# An antibody Fv against an alphaproteobacterial toxin, change by change

Let us begin with the surface that the antibody covers. Our target, a toxin from Alphaproteobacteria, presents a largely hydrophobic patch of strands, edged by a loop and by helices rich in charged side chains. The binder, an antibody Fv, lies across this surface.

The toxin's sequence: MSEYRLTQDADDDLLKLFLYGFETFGLAQAEAYRQDMTRCFQLLADNPRLGRKADEFAPGARRHEHANHVIFYDEQRDGVLIIGIVHERSLRRLGGAKTDR

The starting Fv: VH: QVQLVQSGAEVKKPGASVKVSCKASGYINGLFLLNWMRQAPGQGLEWMGWILPNFAKTTYADKFQGRVTFTLDTSISTAYMELSRLRSDDTAVYYCAREDLLFLRTGYWGQGTLVTVSS VL: DVVMTQSPLSLPVTLGQPASISCRSSQSLVDSKGDSFLHWYLQKPGQSPQLLIYLASNRASGVPDRFSGSGSGTDFTLKISRVEAEDVGVYYCMQNFQSPDTFGQGTKLEIK

Modelled complex:
């Protein structure tokens, strides 16, 4: 069975998104978006190569756009490891950076 | 709630190097940028670049390329900025600041580190 | 580099009166989705800068509603509806749309 796991950082990102949604739109919308996001994680677990390679942003990772966010993840033997969630507009900010050797 | 605590003031001679530390109160991981800025006495703010800690990805402003290096030690949640070949016009307060990639804002700044370069 | 020009550079204001600070960029800061990557900071005397407004018009957490930001593209304004004593300091606009990140020269707000 394909599984997803979250790093501590990705779990914190999901919590921050939930808290923001709760404060801004109320509990029902925040819970709905969280559930929608976790359904997206399962989709990636079932299809690890669905996301684009993201070496220019996060070496060795893949990225997948979902709503106004971008999910960064690593392929795993039996699914995926979710490593972070950023706002889609942050891709421009990251795209010019150089990785230390 | 994130706090960034920087190392203490330093006095250096021209030609030396300085290494300023910036310790986060929590994990220095996640998808955020740690920016470095400086402010010469009585002057405005100048951006030096950033590091993305999780992937050790860096960008340096062209003015500092070749003289500045950003590094990190995740085991102690600490980032470093090293500036080499110091000149008197490098005298400034140096700041680290955390930029949130999830909400596109830089809301947490270190207290600043005064580096004085005098002959 | 994107040049950020603030006006005025010195702003004496009577307590309780409004204040307005202008920031102009040498290039557009708006992305394809309509967001302007222009941010406002306040540096109170002896302190680190603190974020007031991000993406031109969004107040940062804990910032009083007497602060507002407006503008898009190249022309931006920070307004304080009623100036209080705690508002004294230097205000900076900053762009992170195009590398390198650049700041305005600052506007020193003082109570007269």
């Amino acid at each position: 069975m394909s599984e997803y796991r979250l790093t501590q950082d990705a779990d914190d990102d999901l919590l921050k998104l939930f808290l923001y949604g709760f404060e801004t739109f109320g509990l029902a919308q925040a819970e709905a978006y969280r559930q929608d996001m976790t359904r997206c994680f399962q989709l990636l677990a079932d299809n690890p190569r669905l996301g684009r390679k993201a070496d220019e942003f996060a070496p060795g990772a893949r990225r997948h756009e979902h709503a106004n966010h971008v999910i960064f993840y690593d392929e795993q033997r039996d699914g995926v490891l979710i490593i972070g969630i950023v706002h889609e507009r942050s891709l421009r900010r990251l795209g010019g950076a150089k990785t230390d050797r | 709630q994130v706090q960034l605590v920087q190392s203490g003031a330093e006095v250096k001679k021209p030609g030396a190097s300085v290494k300023v530390s910036c310790k986060a109160s929590g994990y220095i991981n996640g998808l955020f940028l740690l920016n470095w800025m400086r402010q010469a006495p009585g002057q405005g703010l100048e951006w030096m670049g950033w590091i993305l800690p999780n992937f050790a990805k860096t960008t340096y402003a062209d003015k500092f390329q070749g003289r500045v290096t950003f590094t990190l030690d995740t085991s102690i949640s600490t980032a470093y900025m090293e500036l080499s070949r110091l000149r008197s016009d490098d005298t400034a307060v140096y700041y680290c600041a955390r930029e949130d990639l999830l909400f596109l804002r830089t809301g947490y700044w270190g207290q600043g580190t005064l580096v004085t370069v005098s002959s | 580099d994107v040049v950020m020009t603030q006006s005025p550079l010195s702003l004496p204001v009577t307590l309780g009166q409004p204040a307005s600070i202008s920031c102009r960029s040498s290039q557009s800061l708006v992305d394809s989705k309509g967001d302007s990557f222009l941010h406002w900071y306040l540096q109170k005397p002896g302190q680190s800068p603190q974020l007031l407004i991000y993406l031109a018009s969004n107040r940062a957490s804990g910032v009083p509603d007497r602060f507002s930001g407006s503008g898009s593209g190249t022309d931006f304004t920070l307004k304080i509806s009623r100036v209080e004593a705690e508002d004294v300091g230097v205000y900076y606009c900053m762009q992170n749309f195009q590398s390198p990140d650049t700041f305005g020269q600052g506007t020193k707000l003082e109570i007269k």

Every structure and every shift in binding here is a prediction, and none is a measurement. Numbering runs sequentially along each chain. I call the antibody's residues heavy or light, and all others belong to the toxin. Each step alters the best design so far, the incumbent, and is compared with it.

## Heavy Leu31Phe + light Asp35Asn + light Asp101Tyr

We change one hydrophobic residue and two acids. Heavy Leu31 rests on the toxin's Phe72, Gly84 and Val86, while light Asp35 and light Asp101 form salt bridges with Arg89 and Arg93, respectively.

The variant comes out far behind in the prediction. The phenylalanine also reaches Ala58 and Ile83, but the asparagine has no lasting partner, and the tyrosine offers Arg93 only a hydrogen bond. The lost charge pairs probably outweigh the added packing.

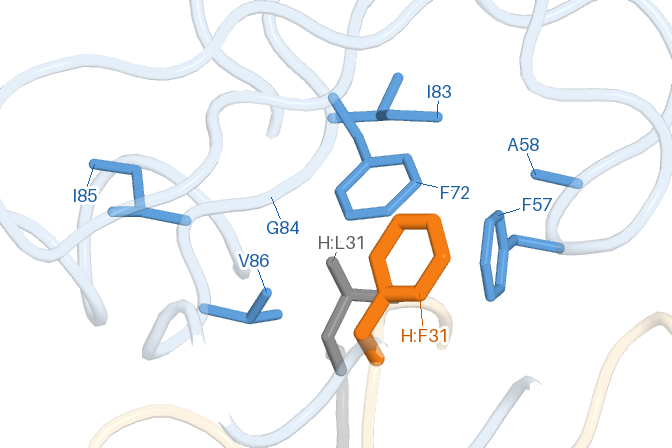
Heavy Leu31Phe is shown near the toxin's Phe72, Ile83 and Val86, with the old side chain gray, the new one orange and the toxin's residues blue. The close-ups each come from a single predicted structure, whose polar contacts are dashed; some don't hold up in repeat predictions, and the text doesn't count them.

## Heavy Leu33Phe + heavy Lys57Val + heavy Thr59Leu

Heavy Leu33 lies against Arg93 and Leu94. Heavy Lys57 hydrogen-bonds to the backbone of Glu56 and Ala97 and runs along Ala97 to Thr99, a stretch that heavy Thr59 only grazes.

This design scores far below the incumbent. The phenylalanine keeps the same partners and the new leucine meets Ala97, but the valine holds only Thr99. Its side chain cannot make the lysine's hydrogen bonds, which may be part of the cost.

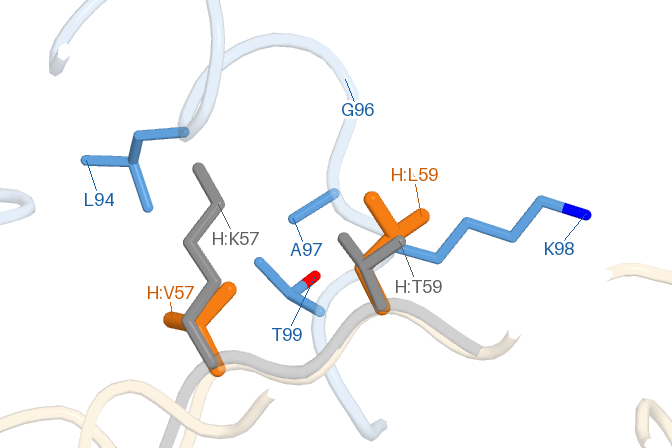
Heavy Lys57Val + heavy Thr59Leu appear beside the toxin's Gly96 to Thr99, with the old binder laid onto the new pose.

## Heavy Leu101His + light Asp101Ile

Heavy Leu101 nestles among Val86, Ser90 and Leu94, its backbone hydrogen-bonded to His87 and Ser90. Light Asp101, remember, pairs with Arg93.

In the prediction, the pair comes out behind. The pose shifts, and the histidine keeps the backbone bonds and adds hydrogen bonds to Asp13 and Ile85, but leaves Leu94. The isoleucine makes no stable contact. The new polar bonds apparently do not repay the lost packing and salt bridge.

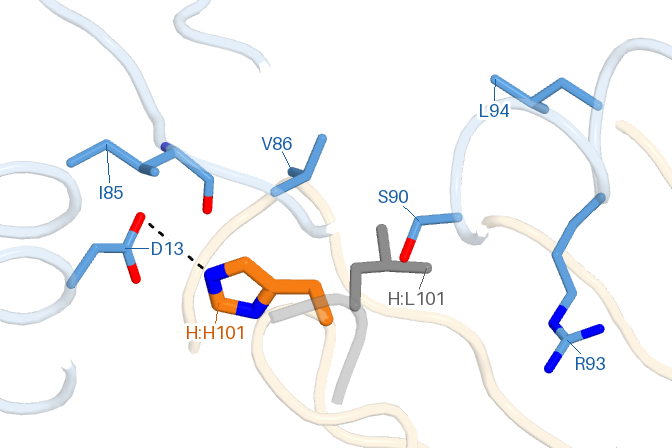
Heavy Leu101His is drawn with the toxin's Asp13, Val86, Ser90 and Leu94.

## Heavy Leu31Gln + light Lys33Arg + light Asp101Trp

Here heavy Leu31 starts on the hydrophobic strands, light Lys33 in a salt bridge with Glu88, and light Asp101 in its bridge with Arg93.

The result scores far below the incumbent, and the Fv cannot be placed reliably, so we have no new contacts to read. A polar amide on a greasy patch and a bulky ring in place of an acid are both plausible liabilities.

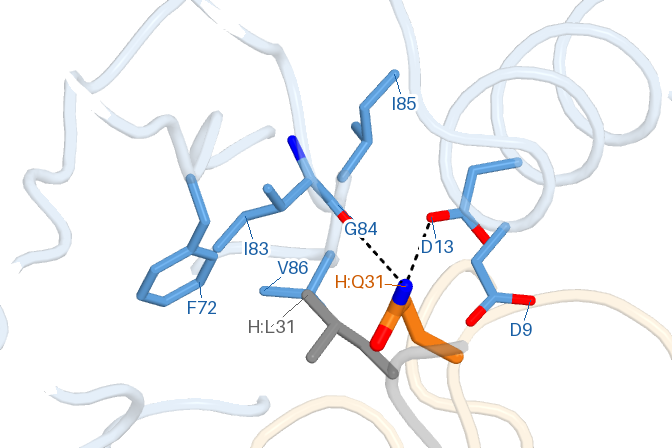
Heavy Leu31Gln is shown with the toxin's Phe72, Gly84 and Val86.

## Heavy Phe55Tyr + light Phe37Tyr

Now two rings each gain a hydroxyl. Heavy Phe55 sits against Ala58, Pro59 and Ile83, and light Phe37 against Arg89.

This variant comes out ahead in the prediction and becomes the incumbent, with both changes carried forward. Yet heavy Tyr55 lets go of Ile83, and light Tyr37 only brushes Arg89, so the local contacts do not explain the gain. It may arise elsewhere, since heavy Arg98 now forms a salt bridge with Asp9 and heavy Leu104 reaches Arg93.

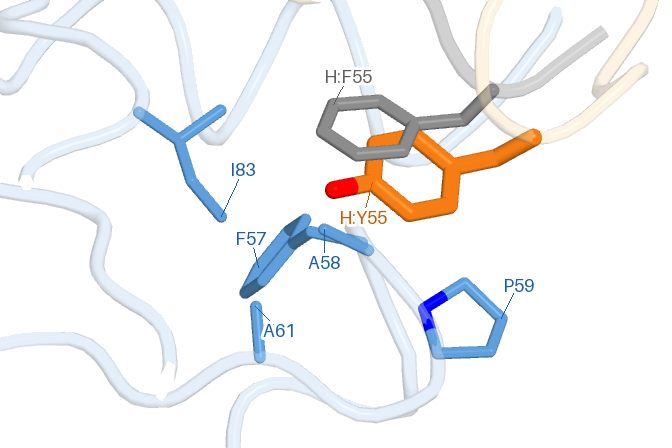
Heavy Phe55Tyr appears beside the toxin's Ala58, Pro59 and Ile83.

## Heavy Leu33Phe + heavy Tyr55Asp + light Ser99Tyr

In our new incumbent, heavy Leu33 touches Arg93, heavy Tyr55 covers Ala58 and Pro59, and light Ser99 has no regular partner.

The prediction puts this combination far behind. The phenylalanine adds Leu94 and the new tyrosine engages Arg93 and Gly96, but the aspartate merely skims Glu56 and Phe57. Trading a ring for a small acid near the toxin's own glutamate is a likely cost, though this step does not isolate it.

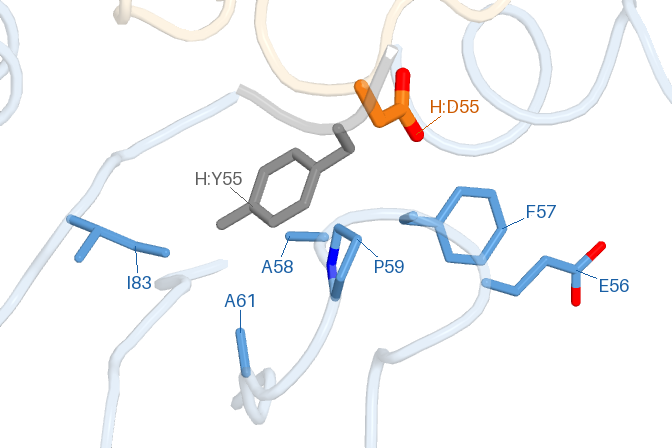
Heavy Tyr55Asp is drawn with the toxin's Glu56, Phe57, Ala58 and Pro59.

## Heavy Trp50Ile + heavy Glu99Trp + light Ser99Tyr

Heavy Trp50 leans on Arg93 and Leu94, and heavy Glu99 forms a salt bridge with that same arginine. Light Ser99 is still unengaged.

Together the changes score far below the incumbent, and no trustworthy pose emerges. We can only infer that taking both an aromatic neighbour and a countercharge from Arg93, while adding bulk nearby, disrupts its pocket.

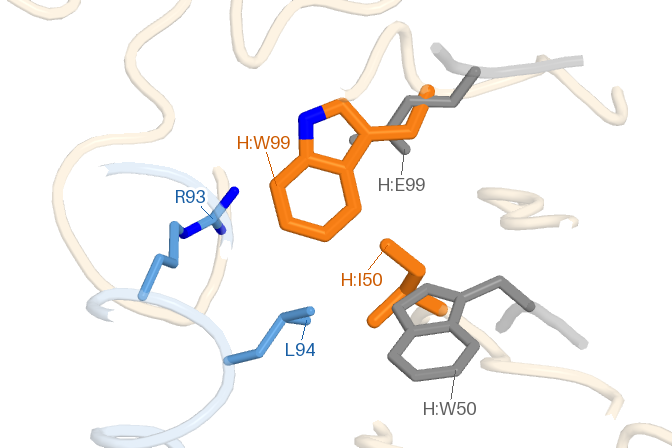
Heavy Glu99Trp + heavy Trp50Ile are shown with the toxin's Arg93 and Leu94.

## Heavy Glu99Met + light Ser32Arg

Heavy Glu99, paired with Arg93, now gives way to a neutral side chain of similar length. Light Ser32 begins in faint contact with Arg89.

The design comes out behind in the prediction. Neither new residue holds the toxin steadily, and heavy Leu33 also slips off Arg93. The simplest reading is that length alone cannot substitute for the glutamate's charge.

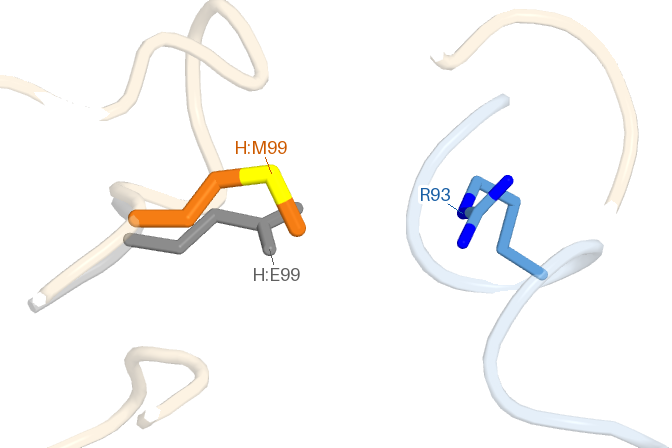
Heavy Glu99Met appears with the toxin's Arg93.

## Heavy Leu101Val + light Phe97Leu

We return to heavy Leu101, with its side chain on Val86, Ser90 and Leu94 and its backbone bonded to His87 and Ser90. Light Phe97 has no persistent contact in this incumbent.

This pair lands far behind in the prediction. The valine retains only Val86 and loses the backbone bonds, while light Leu97 just grazes Arg92. A shorter side chain that branches near the backbone may keep the heavy-chain loop from seating.

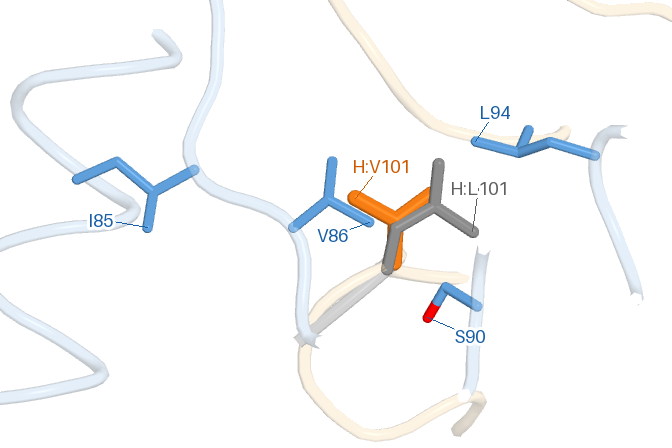
Heavy Leu101Val is drawn with the toxin's Ile85, Val86, Ser90 and Leu94.

## Heavy Glu99Tyr + light Asp31Met

Both original residues make salt bridges in the incumbent, heavy Glu99 with Arg93 and light Asp31 with Arg89.

Their replacements score far below it. The tyrosine still lies against Arg93 and the methionine finds Arg92, but both bridges disappear, as does the one from light Lys33 to Glu88. Packing against these arginines seems a poor exchange for balancing their charge.

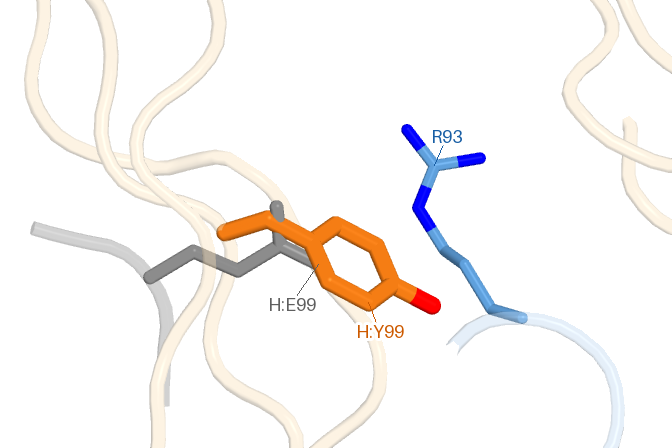
Heavy Glu99Tyr is shown beside the toxin's Arg93.

## Heavy Trp50Gln + heavy Leu102Tyr

Consider two nonpolar contacts: heavy Trp50 on Arg93 and Leu94, and heavy Leu102 among Asp13, Ile85 and Val86.

With both changed, the Fv comes out far behind in the prediction, and its position on the toxin is uncertain. The glutamine may offer too little surface, or the tyrosine may crowd the space between helix and strand. We cannot separate the two.

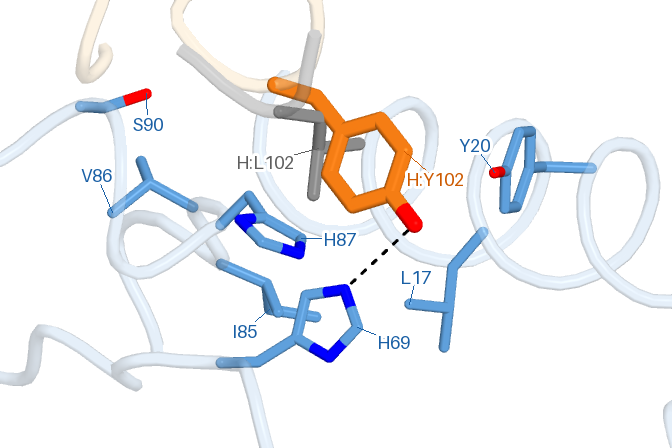
Heavy Leu102Tyr appears with the toxin's Leu17, His69, Ile85 and Val86.

## Heavy Leu31Met + light Tyr37Gln

At this point heavy Leu31 touches Phe72, Ile83 and Val86, and light Tyr37 hardly meets Arg89.

The variant scores above the incumbent and replaces it, so both changes stay. The methionine keeps those partners and adds Gly84, while the glutamine remains at the fringe of Arg89. Nearby, heavy Asn29 and heavy Phe32 engage Asp9, and heavy Leu52 reaches Ala58. A flexible hydrophobic chain may fit the strands more closely, although the credit belongs to the pair.

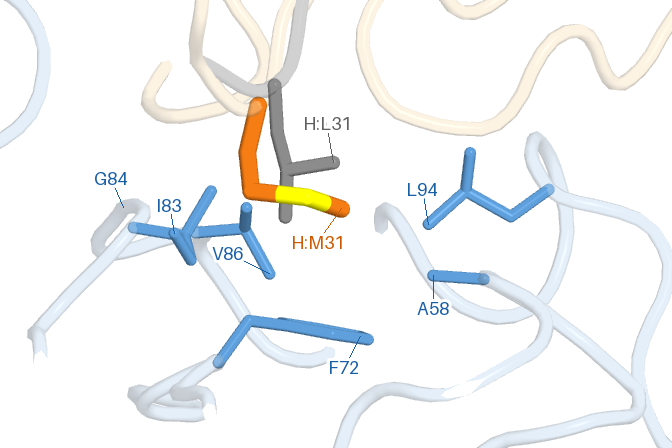
Heavy Leu31Met is drawn with the toxin's Phe72, Ile83, Gly84 and Val86.

## Heavy Gly30Val + heavy Leu102Ile

Heavy Gly30 hydrogen-bonds to Asp9 through its backbone, and heavy Leu102 still sits among Asp13, Ile85 and Val86.

Here the prediction places the variant behind. The valine touches Asp9 without that bond, and heavy Asn29 and heavy Phe32 lose Asp9. The isoleucine gains Lys16, Leu17 and a backbone bond to Arg89, but leaves the strand. Branching close to the backbone may reshape both loops.

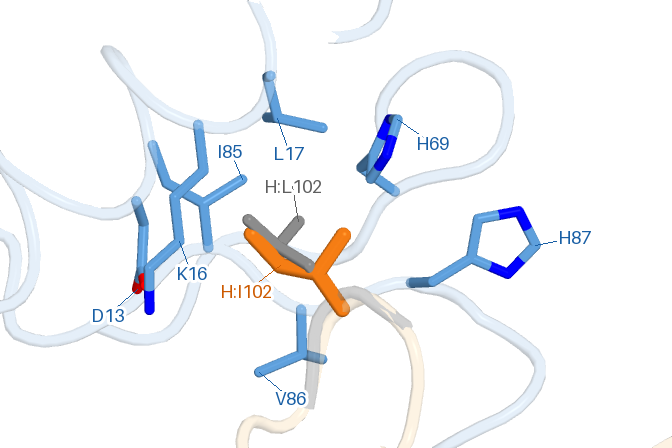
Heavy Leu102Ile is shown with the toxin's Asp13, Lys16, Leu17, Ile85 and Val86.

## Heavy Leu52Asn + heavy Tyr55Phe + heavy Phe103Leu

Heavy Leu52 contacts Ala58 and Leu94, and heavy Phe103 rests on Tyr20. Heavy Tyr55 now covers Ala58, Pro59, Ala61 and Ile83, with a hydrogen bond to Asp74.

The trio comes out ahead in the prediction and is carried forward as the incumbent. The pose shifts, and heavy Phe55 settles among Phe57, Ala58, Phe72, Ile83 and Leu94. The asparagine keeps Leu94, and the new leucine spans Lys16 and Tyr20. Heavy Ile28 and heavy Asn29 also reach Lys16, as backbone bonds to Asp9 are lost.

Without its hydroxyl, the ring may bury more easily in this pose. But the opposite swap was also part of an earlier gain, so any preference probably depends on the accompanying changes.

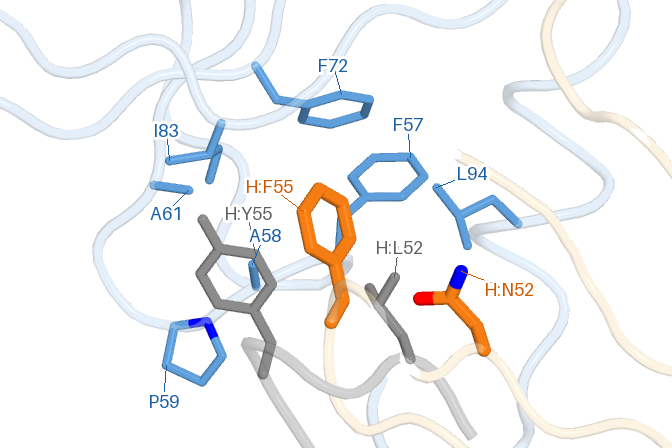
Heavy Tyr55Phe + heavy Leu52Asn appear with the toxin's Phe57, Ala58, Phe72, Ile83 and Leu94.

## Heavy Leu33Ile + heavy Leu104Asn

Both leucines face the toxin's arginine-rich stretch, heavy Leu33 at Arg93 and heavy Leu104 at His87 and Arg89.

This step scores below the incumbent. The isoleucine only skims Arg93 and Leu94. The asparagine keeps His87 and hydrogen-bonds to Ser90 but releases Arg89, as does light Leu55. Looser packing around the arginines is a likely explanation.

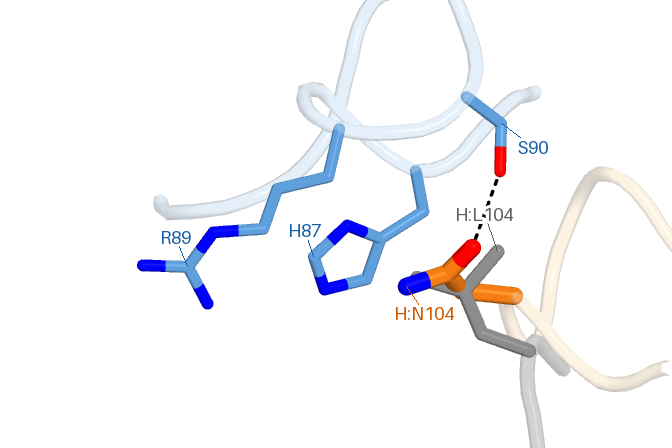
Heavy Leu104Asn is drawn with the toxin's His87, Arg89 and Ser90.

## Heavy Leu31Met + heavy Leu52Asn + heavy Phe103Leu + light Phe37Gln

These are the net changes in the best design of the series, with heavy position 55 back at phenylalanine. It comes out far ahead of the start in the prediction, and its interface is modelled with confidence.

Its sequence: VH: QVQLVQSGAEVKKPGASVKVSCKASGYINGMFLLNWMRQAPGQGLEWMGWINPNFAKTTYADKFQGRVTFTLDTSISTAYMELSRLRSDDTAVYYCAREDLLLLRTGYWGQGTLVTVSS VL: DVVMTQSPLSLPVTLGQPASISCRSSQSLVDSKGDSQLHWYLQKPGQSPQLLIYLASNRASGVPDRFSGSGSGTDFTLKISRVEAEDVGVYYCMQNFQSPDTFGQGTKLEIK

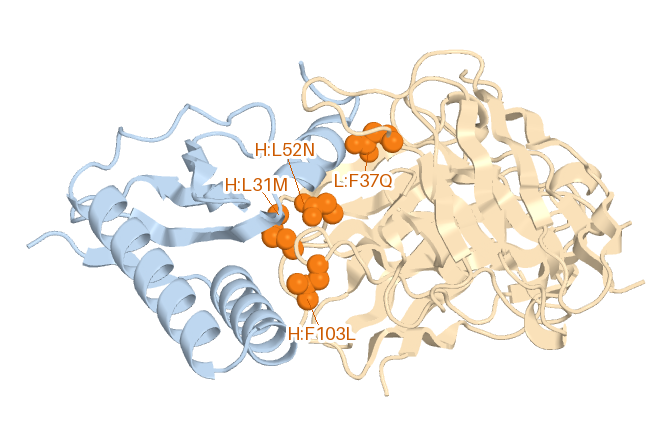
The whole final complex shows the toxin in pale blue and the binder in pale orange, with side chains that differ from the start as orange spheres.

So what does this toxin want from a binder? Because the changes come in groups, the lessons for single positions are inferences.

At the arginine-rich helix, the predictions favor acids: heavy Glu99 and light Asp101 for Arg93, and light Asp35 for Arg89. Heavy Leu33 and heavy Leu104 pack alongside them, and light Gln37 offers Arg92 a hydrogen bond in the final model.

Over the strands and adjoining loop, the predictions favor hydrophobic side chains of the right shape. That means a flexible methionine at heavy 31, an aromatic ring at heavy 55, and leucines at heavy 101 and heavy 102, with the backbone of heavy 101 bonded to His87 and Ser90.

They disfavor combinations that neutralize those acids, shrink heavy Trp50, put an acid at heavy 55, or swap the central leucines for valine, isoleucine or a ring. For stronger predicted binding, keep Arg89 and Arg93 paired with acids and refine the hydrophobic fit beside them.